Engineer: The target is the small ribosomal subunit protein uS19c: MTRLPKKNPFVANHLLRKIEKLNMKEKKKIILTWSRASTIIPTMIGHTIAIHNGKEHLPIYITGSMVGHKLGEFAPTLTFNGHPKKDNKSRRNKVK

The starting design is a minibinder of 87 residues: SYANLQRVKRIIRVVLEAMGMPDMVERMLDVIERFARKMPMNEEDFGDLAAQMLEHEGITADDLRRVYDRLSPAERRILRFMIEALQ

The predicted pose of the binder on its target:
Amino acid sequence: MTRLPKKNPFVANHLLRKIEKLNMKEKKKIILTWSRASTIIPTMIGHTIAIHNGKEHLPIYITGSMVGHKLGEFAPTLTFNGHPKKDNKSRRNKVK
Amino acid sequence: SYANLQRVKRIIRVVLEAMGMPDMVERMLDVIERFARKMPMNEEDFGDLAAQMLEHEGITADDLRRVYDRLSPAERRILRFMIEALQ
Repeated sequence: MTRLPKKNPFVANHLLRKIEKLNMKEKKKIILTWSRASTIIPTMIGHTIAIHNGKEHLPIYITGSMVGHKLGEFAPTLTFNGHPKKDNKSRRNKVK
Repeated sequence: SYANLQRVKRIIRVVLEAMGMPDMVERMLDVIERFARKMPMNEEDFGDLAAQMLEHEGITADDLRRVYDRLSPAERRILRFMIEALQ
């Protein structure tokens, strides 16, 4: 059961344009995005999307089971939640 | 290939310096290098990746055209891929 959106899902315009262009040319290229809030839609299947996690872009291969989820779910941020550390490693990582 | 990595790195440096953004050079070069270590990339792959990074910082195809004459023939091939990716 693919999660086709019942509502208009948010997909950043630049990302949608790149997917459509690549599908038209039948090319598989790495697509960089900072849009962690974009929803994975079926036209993205088979592409590798590199999602920014605050420090670097993590390349993620898109499969059918990912449709309906947000891109950011597959590129967790490097900030640890719920357990502050006193050694300042978290602050240095955030600055990177 | 390694030669194409060095070419795209120089393109990024030339563009960012021309746009008055030299502080961003090392960060972008690091990102490109990390991709090059993870997977094989040809001229078009490097150009497309670099174009996406520069576009995120507000750099346009016209900005890229302005530095064309400062680049070698091999770098110009990569720059043309970058311009195409932004259009």

What is the site like?

Analyst: It includes the target's strand residues Leu32, His57, Leu58 and Pro59, loop residues Lys29, Ip30, Trp34, Lys55 and Glu56, and helical Lys18 and Lys21. Every structure and binding effect we discuss is computed, not measured. Each mutation is in the binder, and each trial builds on and is compared with the best design so far.

Engineer: What about arginine 34 to asparagine in helix 2, with glutamine 52 to methionine in helix 3?

Analyst: The starting design has no reliable placement on the target, so neither residue has contacts to describe. The pair is predicted to be deleterious. The variant's placement is also uncertain, leaving the result unexplained, and we keep the start.

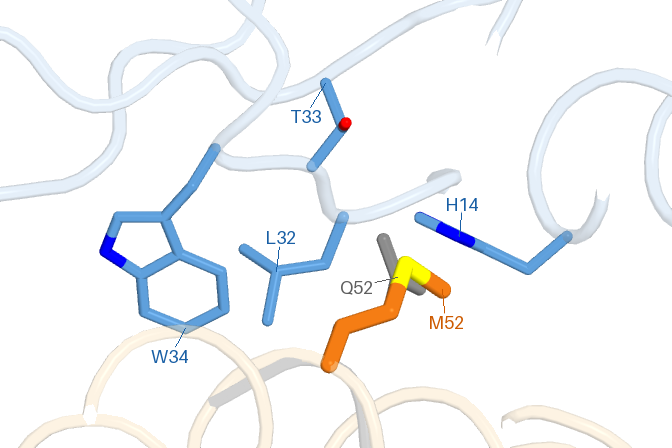
Glutamine 52 to methionine, with the old binder overlaid on the new pose, shows the old side chain in gray, the new in orange, and target His14, Leu32, Thr33 and Trp34 in blue. Here and below, any dashes link polar atoms that lie close in one sampled model; the text follows the consensus of the predictions, so the two can differ.

Engineer: And leucine 49 to valine, in helix 3?

Analyst: Leu49 likewise has no dependable contacts. The mutation is strongly favored by the calculation and carries forward. The binder now takes a defined position, with Val49 against the target's Ile30 and Leu32. The shorter side chain may let the helix settle onto this hydrophobic patch.

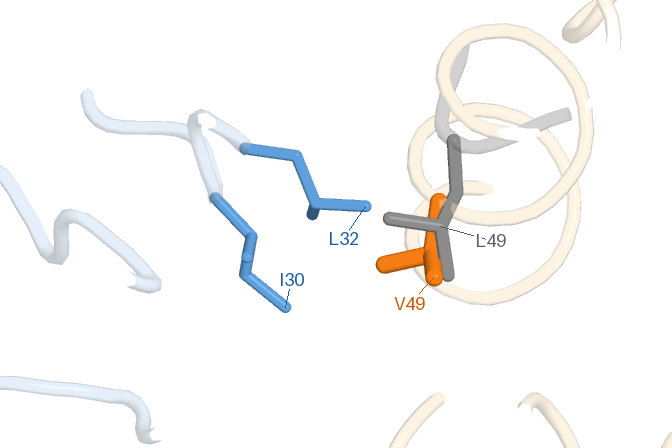
Leucine 49 to valine is shown with target Ile30 and Leu32.

Engineer: How does lysine 38 to tyrosine fare, in helix 2?

Analyst: Lys38 lies against the target's Glu56, Leu58 and Pro59, forming a salt bridge with Glu56. Tyrosine is predicted to be strongly deleterious. It keeps those neighbors and hydrogen-bonds to Glu56, while the binder's Arg34 takes up a salt bridge there. That apparently cannot replace a positive charge at 38, or the ring fits poorly.

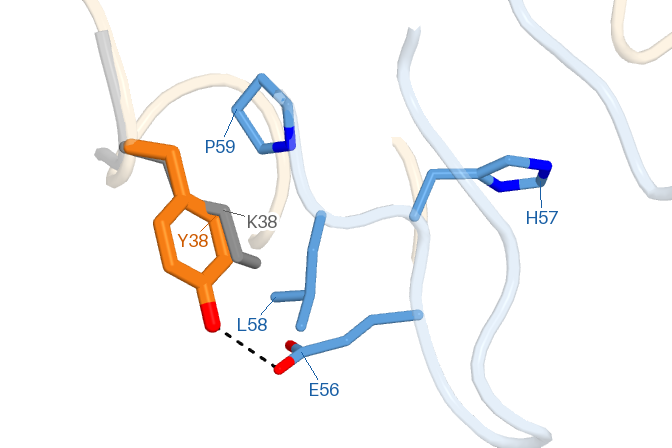
Lysine 38 to tyrosine appears beside target Glu56, His57, Leu58 and Pro59.

Engineer: Suppose we combine phenylalanine 35 to methionine, in helix 2, with glutamine 52 to tryptophan?

Analyst: Phe35 touches the target's Ile30, Leu32, Ala50 and His57. Gln52 rests on target Leu32 and hydrogen-bonds to Lys18 and the backbone of Ile30 and Leu32. The calculation strongly disfavors the pair, and the binder can no longer be placed reliably. Lost hydrogen bonds are a plausible cause, but this trial cannot separate the mutations.

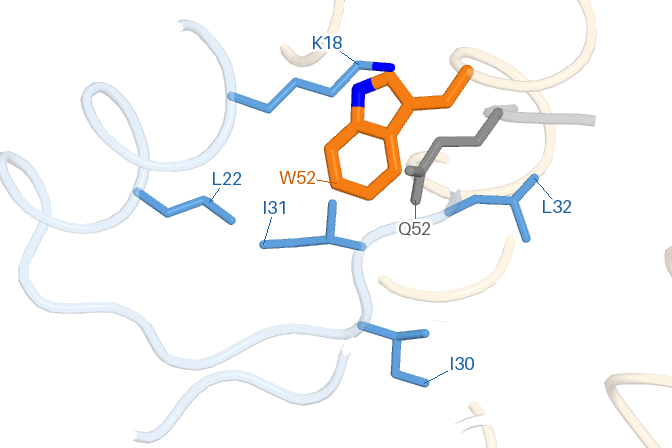
Glutamine 52 to tryptophan is drawn with target Lys18, Leu22, Ile30, Ile31 and Leu32.

Engineer: What does valine 31 to methionine do?

Analyst: Val31, in helix 2, makes no consistent target contact. Methionine is predicted to be beneficial and joins the best design so far. It only grazes the target's Trp34, Lys55 and His57. Meanwhile, binder Arg34 gains a salt bridge to target Glu56, and binder Phe35 trades target Leu32 for Pro59, so the benefit may come from a shift in how the helix sits.

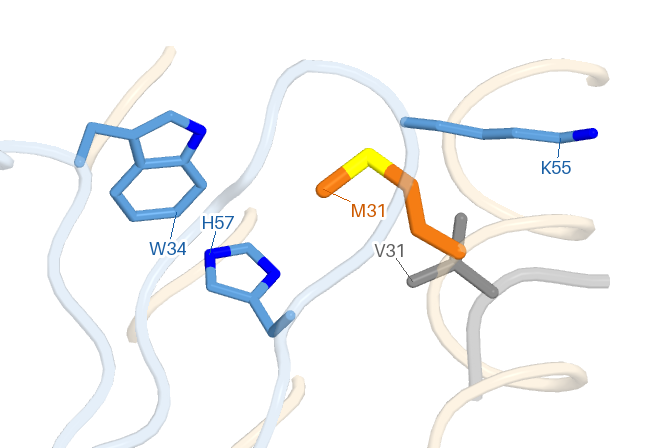
Valine 31 to methionine is shown near target Trp34, Lys55 and His57.

Engineer: What about phenylalanine 35 to leucine, together with aspartate 48 to serine in helix 3?

Analyst: Phe35 now contacts the target's Ile30, Ala50, His57 and Pro59, and Asp48 forms a salt bridge with target Lys29. The calculation favors the combination, so both are kept. Leu35 retains target Ile30 and Pro59, while Ser48 just brushes Ile30. Binder Arg34 settles against target Lys55 and Glu56, and binder Val49 leaves Ile30. Repacking may outweigh the lost salt bridge, though neither mutation can be credited alone.

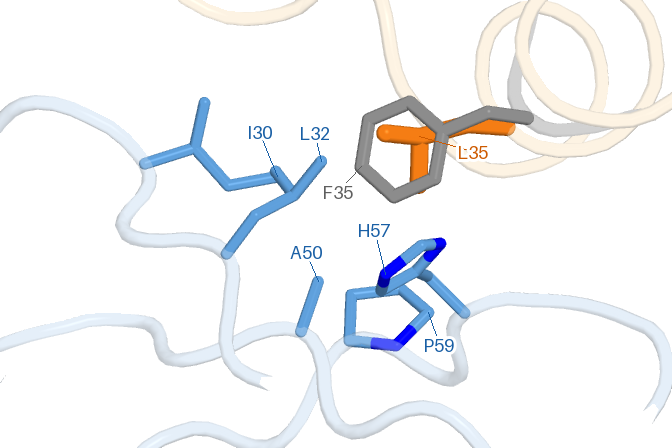
Phenylalanine 35 to leucine appears with target Ile30, Leu32, Ala50, His57 and Pro59.

Engineer: And histidine 56 to leucine, in helix 3?

Analyst: His56 rests against the target's Trp34. This mutation is strongly disfavored. Leucine still touches Trp34, but contacts shift elsewhere: binder Arg34 loses its packing with target Lys55, for example, and binder Glu44 gains a salt bridge to target Lys27. Histidine's flat, polar ring may suit the tryptophan better, although the contacts do not explain so large an effect.

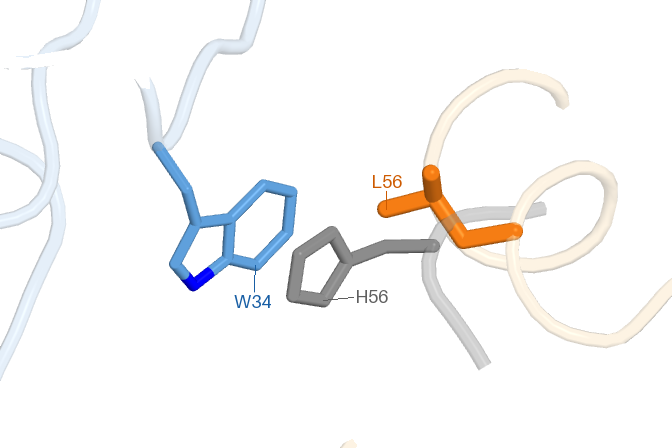
Histidine 56 to leucine is drawn beside target Trp34.

Engineer: What happens with methionine 39 to arginine?

Analyst: Met39, in the loop after helix 2, lies on the target's Ile30 and Pro59. Arginine is predicted to be neutral, so methionine stays. Arg39 touches the same residues, probably because its long carbon chain can stand in for methionine's.

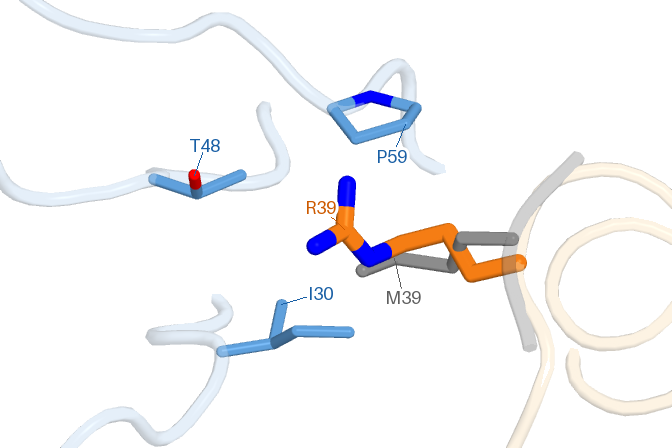
Methionine 39 to arginine is shown with target Ile30, Thr48 and Pro59.

Engineer: How about arginine 34 to tyrosine?

Analyst: Arg34 contacts the target's Lys55, despite their like charges, and forms a salt bridge with Glu56. The calculation disfavors tyrosine. Its ring lies against target Glu56 and His57, and binder Lys38 also loses its salt bridge to Glu56. Leaving that acid unpaired is the likely cost.

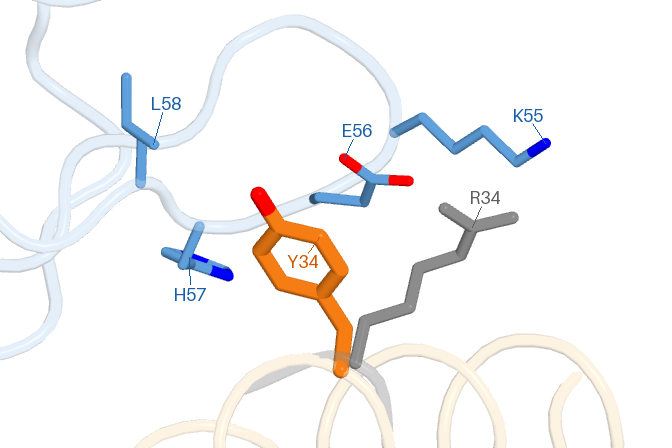
Arginine 34 to tyrosine appears near target Lys55, Glu56, His57 and Leu58.

Engineer: What follows from glutamate 44 to lysine, in helix 3?

Analyst: Glu44 makes a salt bridge with the target's Lys29. Reversing the charge is predicted to be neutral and is not carried forward. Lys44 has no lasting target contact, while binder Asp45 and Val49 pick up target Ile30. Either the bridge contributes little or the new packing offsets its loss.

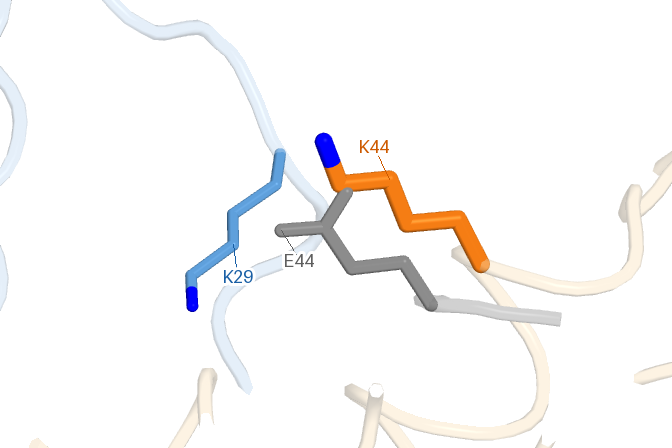
Glutamate 44 to lysine is drawn with target Lys29.

Engineer: And leucine 35 to alanine?

Analyst: Leu35 sits against the target's Ile30 and Pro59. Alanine is predicted to be deleterious. It maintains no contact with the target, presumably because a methyl group cannot reach that hydrophobic surface.

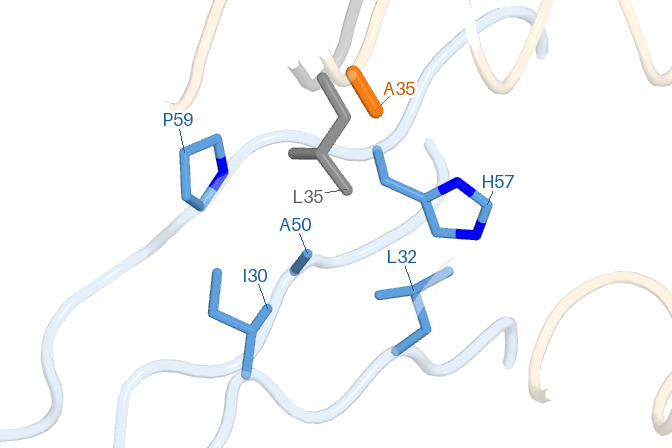
Leucine 35 to alanine is shown with target Ile30, Leu32, Ala50, His57 and Pro59.

Engineer: What about arginine 27 to tyrosine, in helix 2?

Analyst: Arg27 only skims the target's Gly54. The prediction is neutral, and arginine remains. Tyr27 hydrogen-bonds to target His52 and binder Val49 regains target Ile30, but a bond at the rim may gain little over bonding to water.

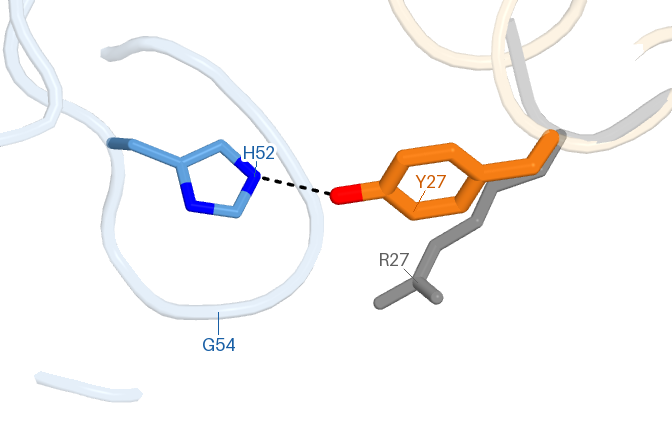
Arginine 27 to tyrosine appears beside target His52 and Gly54.

Engineer: How does leucine 35 to valine compare?

Analyst: Again, Leu35 starts on the target's Ile30 and Pro59. Valine is disfavored by the calculation. It loses that packing and makes only glancing contact with target His57. Together with alanine, this suggests that the position needs reach as well as hydrophobicity.

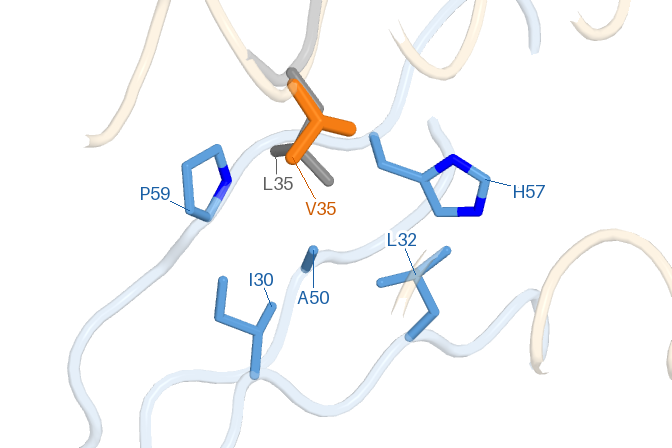
Leucine 35 to valine is drawn with target Ile30, Leu32, Ala50, His57 and Pro59.

Engineer: And arginine 27 to methionine?

Analyst: Arg27 has just its faint contact with target Gly54. Methionine is predicted to be neutral and is not adopted. It finds no regular partner on the target, though binder Asp45 and Val49 gain target Ile30. Position 27 seems tolerant because it is peripheral.

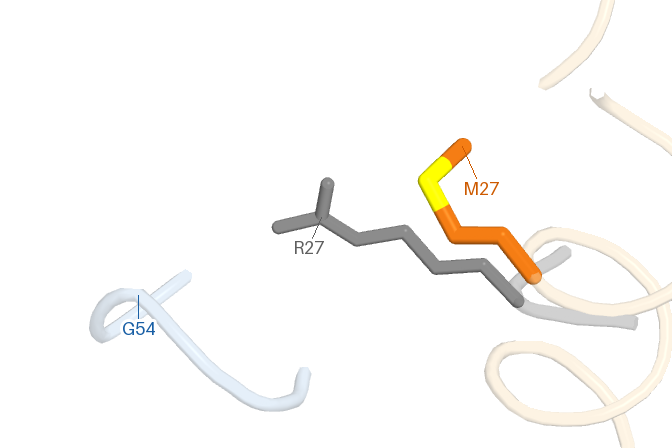
Arginine 27 to methionine is shown near target Gly54.

Engineer: What does aspartate 62 to glutamate do, in helix 4?

Analyst: Asp62 has no persistent target contact. The calculation finds the mutation neutral, so aspartate stays. Glu62 does not engage the target either, and keeping the same charge away from the interface probably alters little.

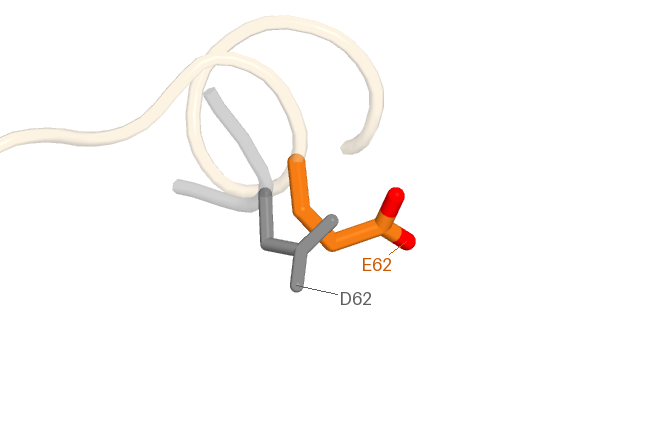
Aspartate 62 to glutamate appears with no target residue close enough to draw.

Engineer: What about glutamine 52 to tryptophan by itself?

Analyst: Gln52 lies against the target's Lys18 and Leu32, hydrogen-bonding to Lys18 and the backbone of Ile30 and Leu32. Tryptophan is predicted to be strongly deleterious, and the binder loses its defined position. Glutamine's amide both donates and accepts hydrogen bonds, an arrangement the bulky ring probably cannot reproduce.

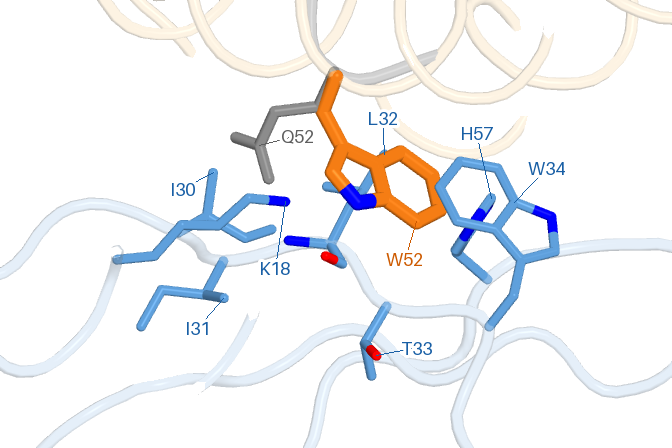
Glutamine 52 to tryptophan, with the variant overlaid on the earlier design's pose, is shown with target Lys18, Ile30, Ile31, Leu32, Thr33, Trp34 and His57.

Engineer: Which design ranks best overall?

Analyst: The one combining leucine 49 to valine, valine 31 to methionine, phenylalanine 35 to leucine and aspartate 48 to serine. It is strongly favored over the start, and its interface is predicted with confidence.

Its sequence is: SYANLQRVKRIIRVVLEAMGMPDMVERMLDMIERLARKMPMNEEDFGSVAAQMLEHEGITADDLRRVYDRLSPAERRILRFMIEALQ

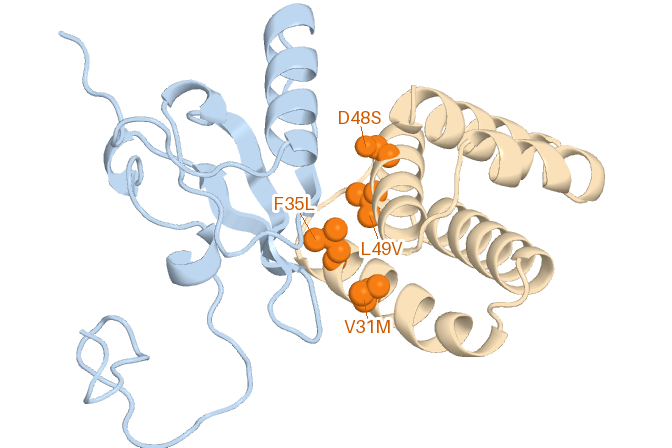
The whole final complex shows the target in pale blue and the binder in pale orange, with side chains that differ from the start as orange spheres.

Engineer: So what does this target want from a binder?

Analyst: The predictions favor well-sized hydrophobic side chains over the target's Ile30, Leu32 and Pro59: compact valine at binder position 49, leucine at 35, and a long side chain at 39, supported by binder Met53. Methionine is preferred to valine at 31. Around that core, they favor binder Gln52 bonding to the target's backbone and Lys18, binder His56 against target Trp34, and positive residues at binder positions 34 and 38 facing target Glu56.

They argue against tryptophan at binder position 52, leucine at 49 or 56, tyrosine at 34 or 38, and shortening 35 to valine or alanine. Binder positions 27, 44 and 62 appear tolerant of the substitutions tried.